# Lab notebook: a nanobody against a DUF465 domain-containing protein

The target is a DUF465 domain-containing protein from Sphingomonadales; the sequence shown may be one domain of it.

Target sequence: MKARIYKLNEYLQRVEERLSLEQQRKRPDGFALLHLRMLRLRIRNALTRAMARLSTPAVAAPQMQAG

Starting nanobody (the first baseline): QVQLVESGGGLVQAGGSLRLSCAASGFTFSIFTTAWYRQAPGKEREWVAAIIISVGIIRYADSVKGRFTISRDNAKNTVYLQMNSLKPEDTAVYYCNVWTFSEDYGLSQYWGQGTQVTVSA

Folding the sequences together gives this model.
Amino acid sequence: MKARIYKLNEYLQRVEERLSLEQQRKRPDGFALLHLRMLRLRIRNALTRAMARLSTPAVAAPQMQAG
Amino acid sequence: QVQLVESGGGLVQAGGSLRLSCAASGFTFSIFTTAWYRQAPGKEREWVAAIIISVGIIRYADSVKGRFTISRDNAKNTVYLQMNSLKPEDTAVYYCNVWTFSEDYGLSQYWGQGTQVTVSA
Repeated sequence: MKARIYKLNEYLQRVEERLSLEQQRKRPDGFALLHLRMLRLRIRNALTRAMARLSTPAVAAPQMQAG
Repeated sequence: QVQLVESGGGLVQAGGSLRLSCAASGFTFSIFTTAWYRQAPGKEREWVAAIIISVGIIRYADSVKGRFTISRDNAKNTVYLQMNSLKPEDTAVYYCNVWTFSEDYGLSQYWGQGTQVTVSA
């Protein structure tokens, strides 16, 4: 779980760096900006879900009965 | 192993048409974006057309709007670029670019080897 969150943050940093580089170009590629922003959103959503699972252990688990 | 294979390039006279294919072979994960880029000698690689699979958004560079059409065949994991009304300035090596992302397999980017398009006056 922590390793997954670490990896998602790495992906997010890579996308942010590429966004920054593209925005600094004389003629930014408008599709690259759109694509990277949407990818950033997808990764941010994945990170949010991963963080939520870390704080909400197995609520759907049926084995709360020690039986 | 994932491979991207471009095909359909060649020599054509101005005003002609070509159809490029980008076939993804091997195990295909969650393809997020497929794009066509091109690079002419002595120029920077530039974006041409793309489709963002997850939302179905299609975009074209201004220089090709109305002449090029991107489409896909999900059953074959193949994206096409139909190029009509070709001009000498469309001469370039055309590259397929794929981004994949999923929570399970992470983020990856793949480039094809390129296919040459030459448009003679």

Everything below is computed, not measured: structures and outcomes alike come from a model and its scoring of the interface. Residues are numbered sequentially along each chain.

## CDR1 and CDR2 over the helix around M38

The first mutant carries one edit, T34S, in CDR1 of the binder. In the baseline, T34 makes no steady contact with the target. The T34S variant binds the target worse, probably. The baseline stays. The model settles on no reliable pose for S34, so there are no new contacts to read. The edit only trims a methyl group, and the contacts don't explain the drop.

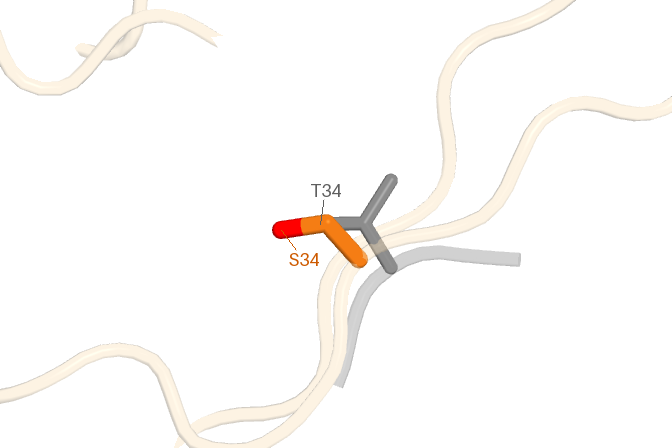
T34S in CDR1, with the old side chain gray and the new one orange; no target residue (these are drawn in blue) is close enough to appear. Throughout, dashed lines are the polar contacts of just the one model drawn; the description keeps to bonds found in a majority of the models.

The next mutant pairs T33Y in CDR1 with F101Q in CDR3. In the baseline, T33 sits against target F31 and H35 and hydrogen-bonds to H35, while F101 nestles among L8, R42, I43 and A46. Together, T33Y and F101Q in the binder are expected to lower affinity for the target, and by a lot. The baseline stays. Neither new residue has a trustworthy placement. Q101 puts a polar amide where a greasy ring was, which probably hurts, but Y33 is bulkier than T33 and may share the blame; the pair can't be separated.

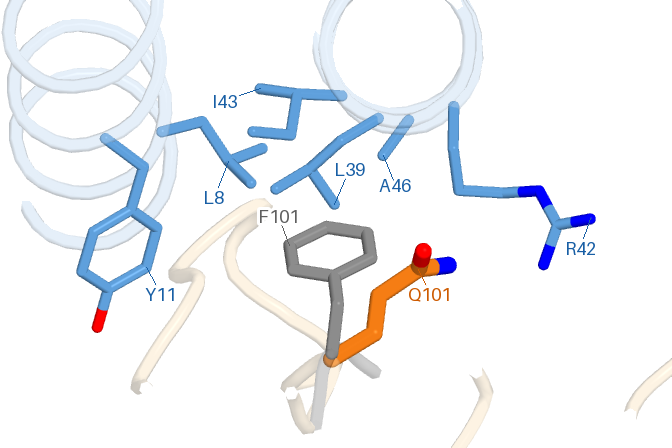
F101Q laid onto the earlier design's pose, with target residues L8, Y11, L39, R42, I43 and A46.

I57S changes CDR2. I57 rests on target M38, a contact between two greasy side chains. Scoring of I57S against the target places it far below the baseline, a large predicted loss. The edit is dropped. The model offers no dependable pose for S57. Serine is small and polar, so it likely can't replace the hydrophobic cover that isoleucine gives M38.

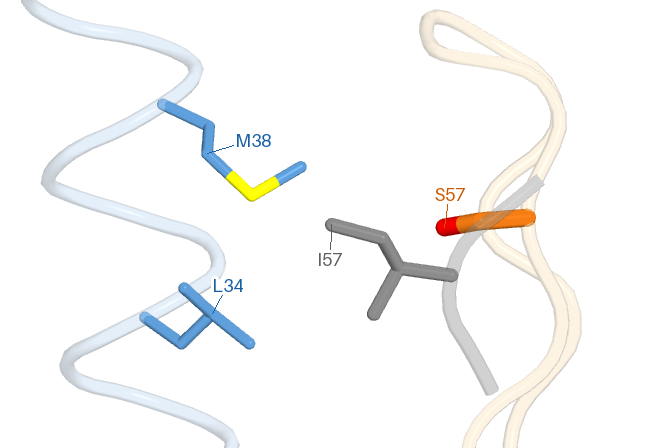
I57S in CDR2, with target residues L34 and M38.

F32I returns to CDR1. The F32 ring lies across target H35, M38, L39 and R42, a broad footprint for one side chain. Judged against the baseline, F32I confers much diminished binding to the target, by prediction. F32 stays. No confident contacts can be listed for I32. Isoleucine is still hydrophobic but has no aromatic ring, so greasiness alone seems not to be enough here.

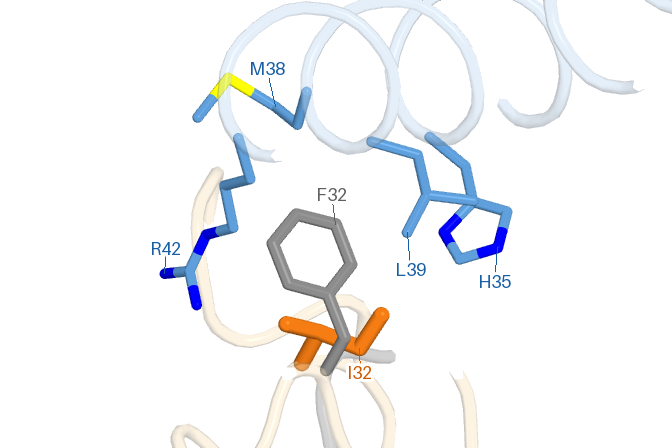
F32I in CDR1, with target residues H35, M38, L39 and R42.

## E103 and the tip of CDR2

E103Y alters CDR3. The E103 side chain forms a salt bridge with target R49 and rests on A46, while its backbone hydrogen-bonds to R4. Entry for the E103Y variant of this binder. Predicted verdict: severely impaired binder. The baseline keeps E103. The pose of Y103 is too uncertain to read. Tyrosine has no negative charge to offer the arginines nearby, which is the likeliest cost.

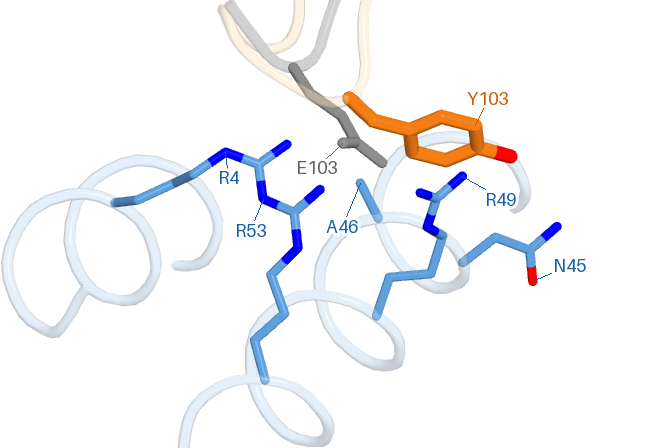
E103Y in CDR3, with target residues R4, N45, A46, R49 and R53.

The following mutant combines S54A and V55T at the tip of CDR2. S54 only grazes target R42, and V55 rests on M38. The S54A, V55T variant binds the target about as well as the baseline, probably. With no gain, the pair isn't carried forward. A54 still grazes R42 and T55 still rests on M38, although the backbone hydrogen bond from E103 to R4 disappears. Both edits are modest in size, and the kept contacts fit the flat result.

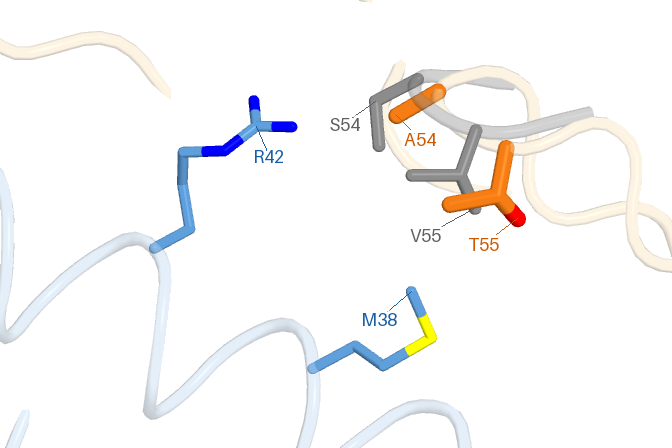
S54A and V55T in CDR2, with target residues M38 and R42.

F32M and E103W now arrive together, one in CDR1 and one in CDR3. They replace the ring over H35, M38, L39 and R42 and the acid that pairs with R49. F32M with E103W in the binder is expected to lower affinity for the target, again by a wide margin. Both edits are dropped. Neither M32 nor W103 has a pose worth interpreting. The mutant loses an aromatic ring at one site and a negative charge at the other, and nothing here tells which matters more.

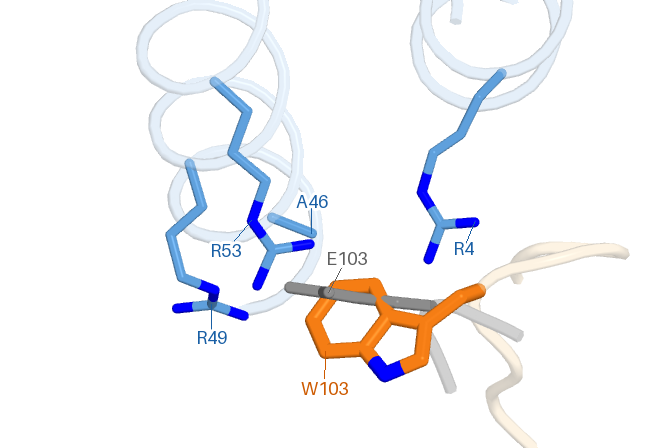
E103W laid onto the earlier design's pose, with target residues R4, A46, R49 and R53.

## The far end of CDR3

D104G and L107D are made together in CDR3. D104 forms a salt bridge with target R4, and L107 sits against Y11 and L39. Scoring of D104G with L107D against the target places the mutant above the baseline, a predicted gain. Both edits are carried forward. D107 now forms a salt bridge with R18, hydrogen-bonds to H35 and still touches L39; G104 merely grazes Y11. The pose shifts as well: Y37 of the binder gains contacts with D29 and F31, while W99 leaves R18. A new acid facing a basic arginine plausibly helps, but the share owed to each edit stays open.

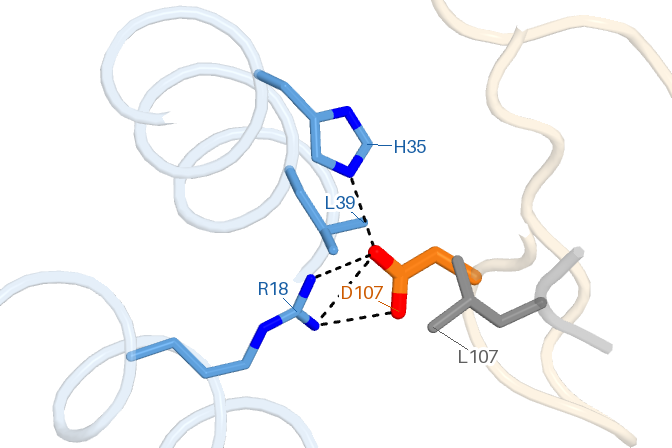
L107D, with the old binder laid onto the new pose and target residues R18, H35 and L39.

G106L follows on this new baseline. G106 has no side chain, and its backbone hydrogen-bonds to target Y11. Judged against the baseline, G106L confers far weaker binding to the target, as modelled. G106 stays. L106 does pack against Y11, but the backbone bond is gone, and E103 loses both its own backbone bond to Y11 and its contact with L8. A bulky side chain probably doesn't fit here without disturbing its neighbors.

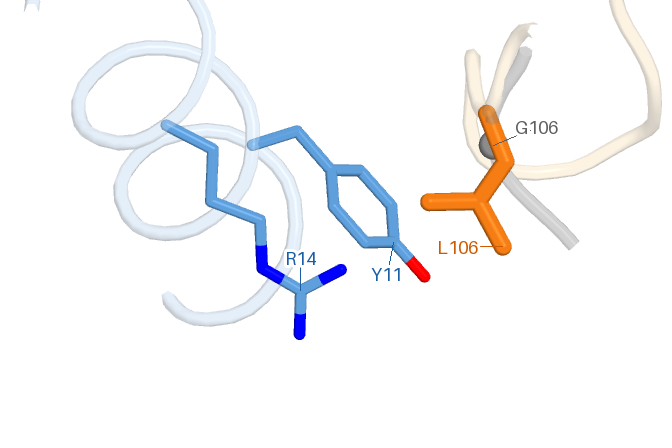
G106L in CDR3, with target residues Y11 and R14.

## CDR1 once more

F32Y keeps the ring and adds a hydroxyl. F32 still covers H35, M38, L39 and R42 on the target. Entry for the F32Y variant of this binder. Predicted verdict: badly impaired binder. F32 remains in the baseline. Y32 gets no pose that can be trusted. The added polar group is probably unwelcome in a largely greasy contact; with F32I also failing, the site seems to want a ring that is also nonpolar.

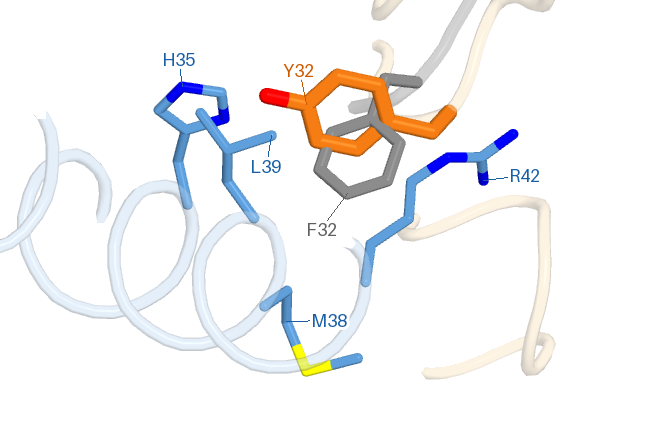
F32Y in CDR1, with target residues H35, M38, L39 and R42.

T34R puts a long, charged side chain in CDR1. In the current baseline, T34 just grazes target F31. The T34R variant binds the target worse, probably. The baseline keeps T34. R34 finds no steady partner on the target, though Y105 gains a backbone hydrogen bond to Y11. A large positive charge with nothing to pair with is a likely burden.

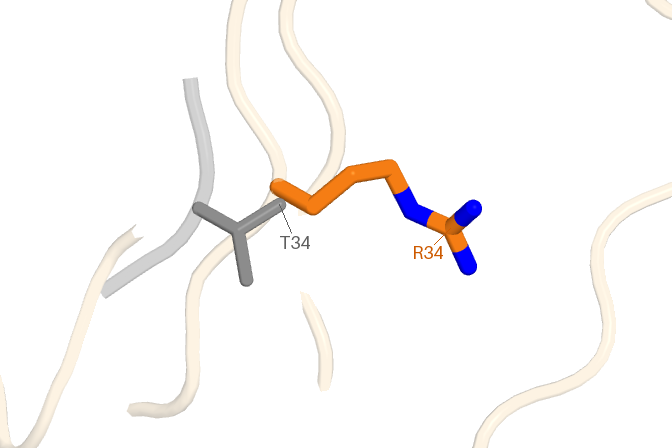
T34R in CDR1, where no target residue is close enough to be drawn.

T34S comes back, this time on the baseline that holds G104 and D107. T34 grazes F31 as before. T34S in the binder is expected to raise affinity for the target. It is carried forward. S34 grazes F31 just as T34 did, so the contacts don't explain the gain. The same edit scored worse on the starting design, which suggests its effect depends on the surrounding pose.

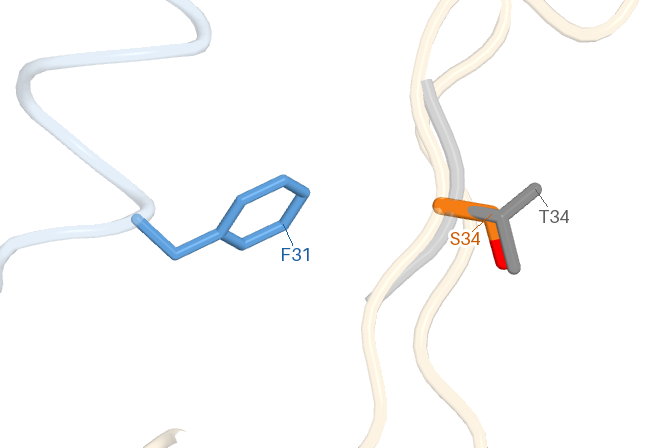
T34S in CDR1 on the later baseline, with target residue F31.

## D107, G106 and the end of CDR1

D107N tests the acid in CDR3. D107 forms a salt bridge with target R18, hydrogen-bonds to H35 and lies against H35 and L39. Scoring of D107N against the target places it far below the baseline, a large predicted loss. D107 stays. N107 has no settled pose. Asparagine is close to aspartate in size but uncharged, so the negative charge opposite R18 is probably what counts.

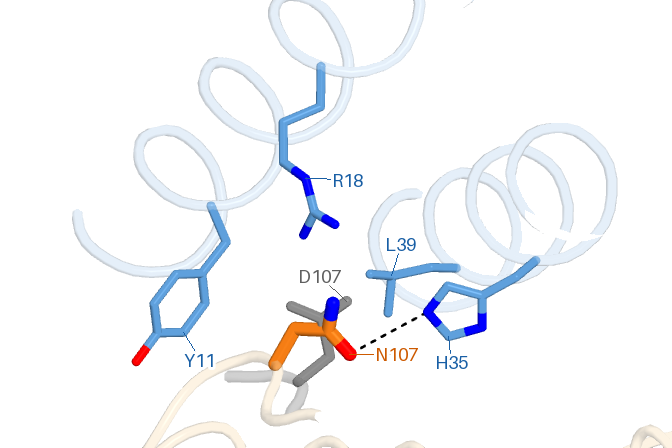
D107N in CDR3, with target residues Y11, R18, H35 and L39.

N97K and D107V are combined in CDR3. N97 grazes target F31, and D107 holds R18 and H35 as just described. Judged against the baseline, N97K with D107V confers sharply diminished binding to the target, by prediction. Neither edit is kept. No pose is firm enough to show where K97 or V107 goes. Valine can't form the salt bridge, in line with D107N, but any part played by K97 remains hidden.

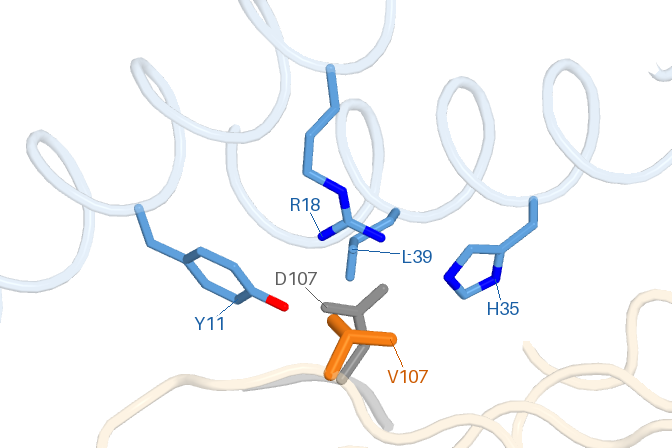
D107V laid onto the earlier design's pose, with target residues Y11, R18, H35 and L39.

A35G removes a methyl group at the end of CDR1. A35 packs against target F31. Entry for the A35G variant of this binder. Predicted verdict: improved binder. G35 joins the baseline. It only grazes F31, yet other binder residues gain contacts: W47 with D29, N97 with F31 and F101 with I43. The smaller residue may let its neighbors settle closer.

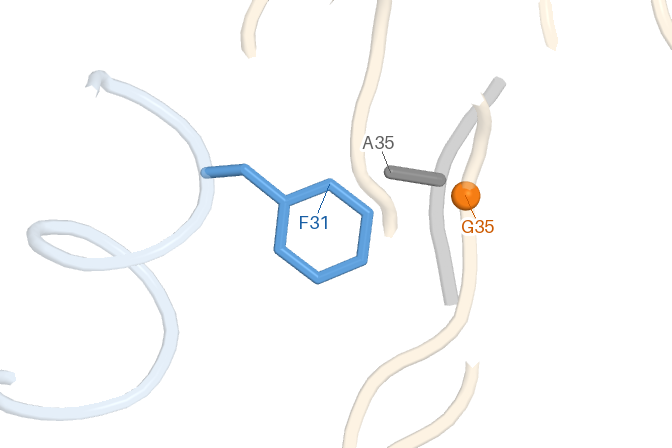
A35G in CDR1, with target residue F31.

G106D places an acid in CDR3 where the G106 backbone hydrogen-bonds to target Y11. The G106D variant binds the target worse, probably. The baseline keeps G106. D106 gains a salt bridge with R14 and packs on Y11, and Y105 picks up contacts with L8, Y11 and R42. In exchange, E103 loses its salt bridge with R4 and its contact with L8, and F101 leaves I43. The new charge pair probably doesn't repay those losses.

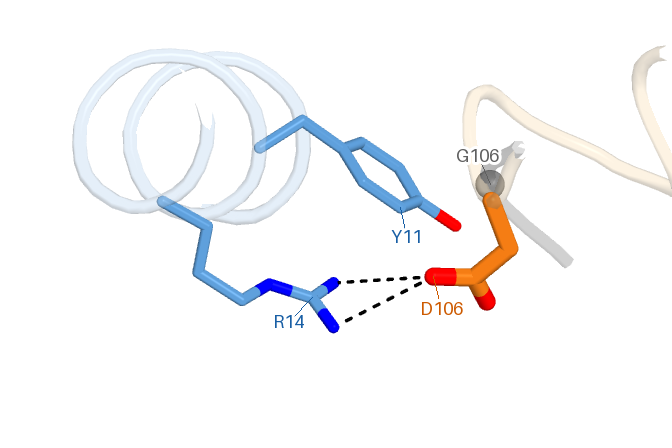
G106D in CDR3, with target residues Y11 and R14.

The best design overall carries D104G, L107D, T34S and A35G, and is predicted to bind far better than the start.

Final design: QVQLVESGGGLVQAGGSLRLSCAASGFTFSIFTSGWYRQAPGKEREWVAAIIISVGIIRYADSVKGRFTISRDNAKNTVYLQMNSLKPEDTAVYYCNVWTFSEGYGDSQYWGQGTQVTVSA

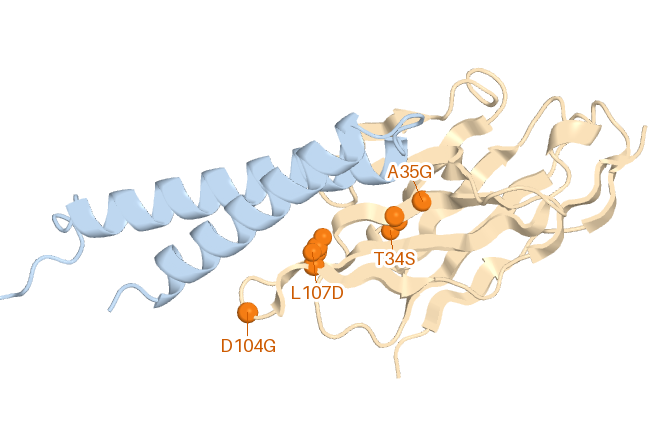
The whole final complex, target pale blue and binder pale orange, with the side chains that differ from the start as orange spheres.

## What this target wants from a binder

The predictions favor a greasy center with acids around it. Position 32 should stay phenylalanine, over H35, M38, L39 and R42: isoleucine and tyrosine each fail alone. Position 57 needs a hydrophobic side chain on M38, while position 55 appears to accept threonine as well as valine.

The target's arginines call for acids. E103 pairs with R4 in the final design, and tyrosine there is costly. D107 faces R18, and even asparagine falls far short.

Position 106 favors glycine; leucine and aspartate both disturb E103. Near F31, small residues do best at 34 and 35, though serine at 34 helps only on the later baseline. F101 fills a greasy pocket and T33 bonds to H35, but they were changed only together, so their separate weights are unknown.

Avoid polar swaps in the greasy center, uncharged residues at 103 and 107, and bulk at 106 or 34.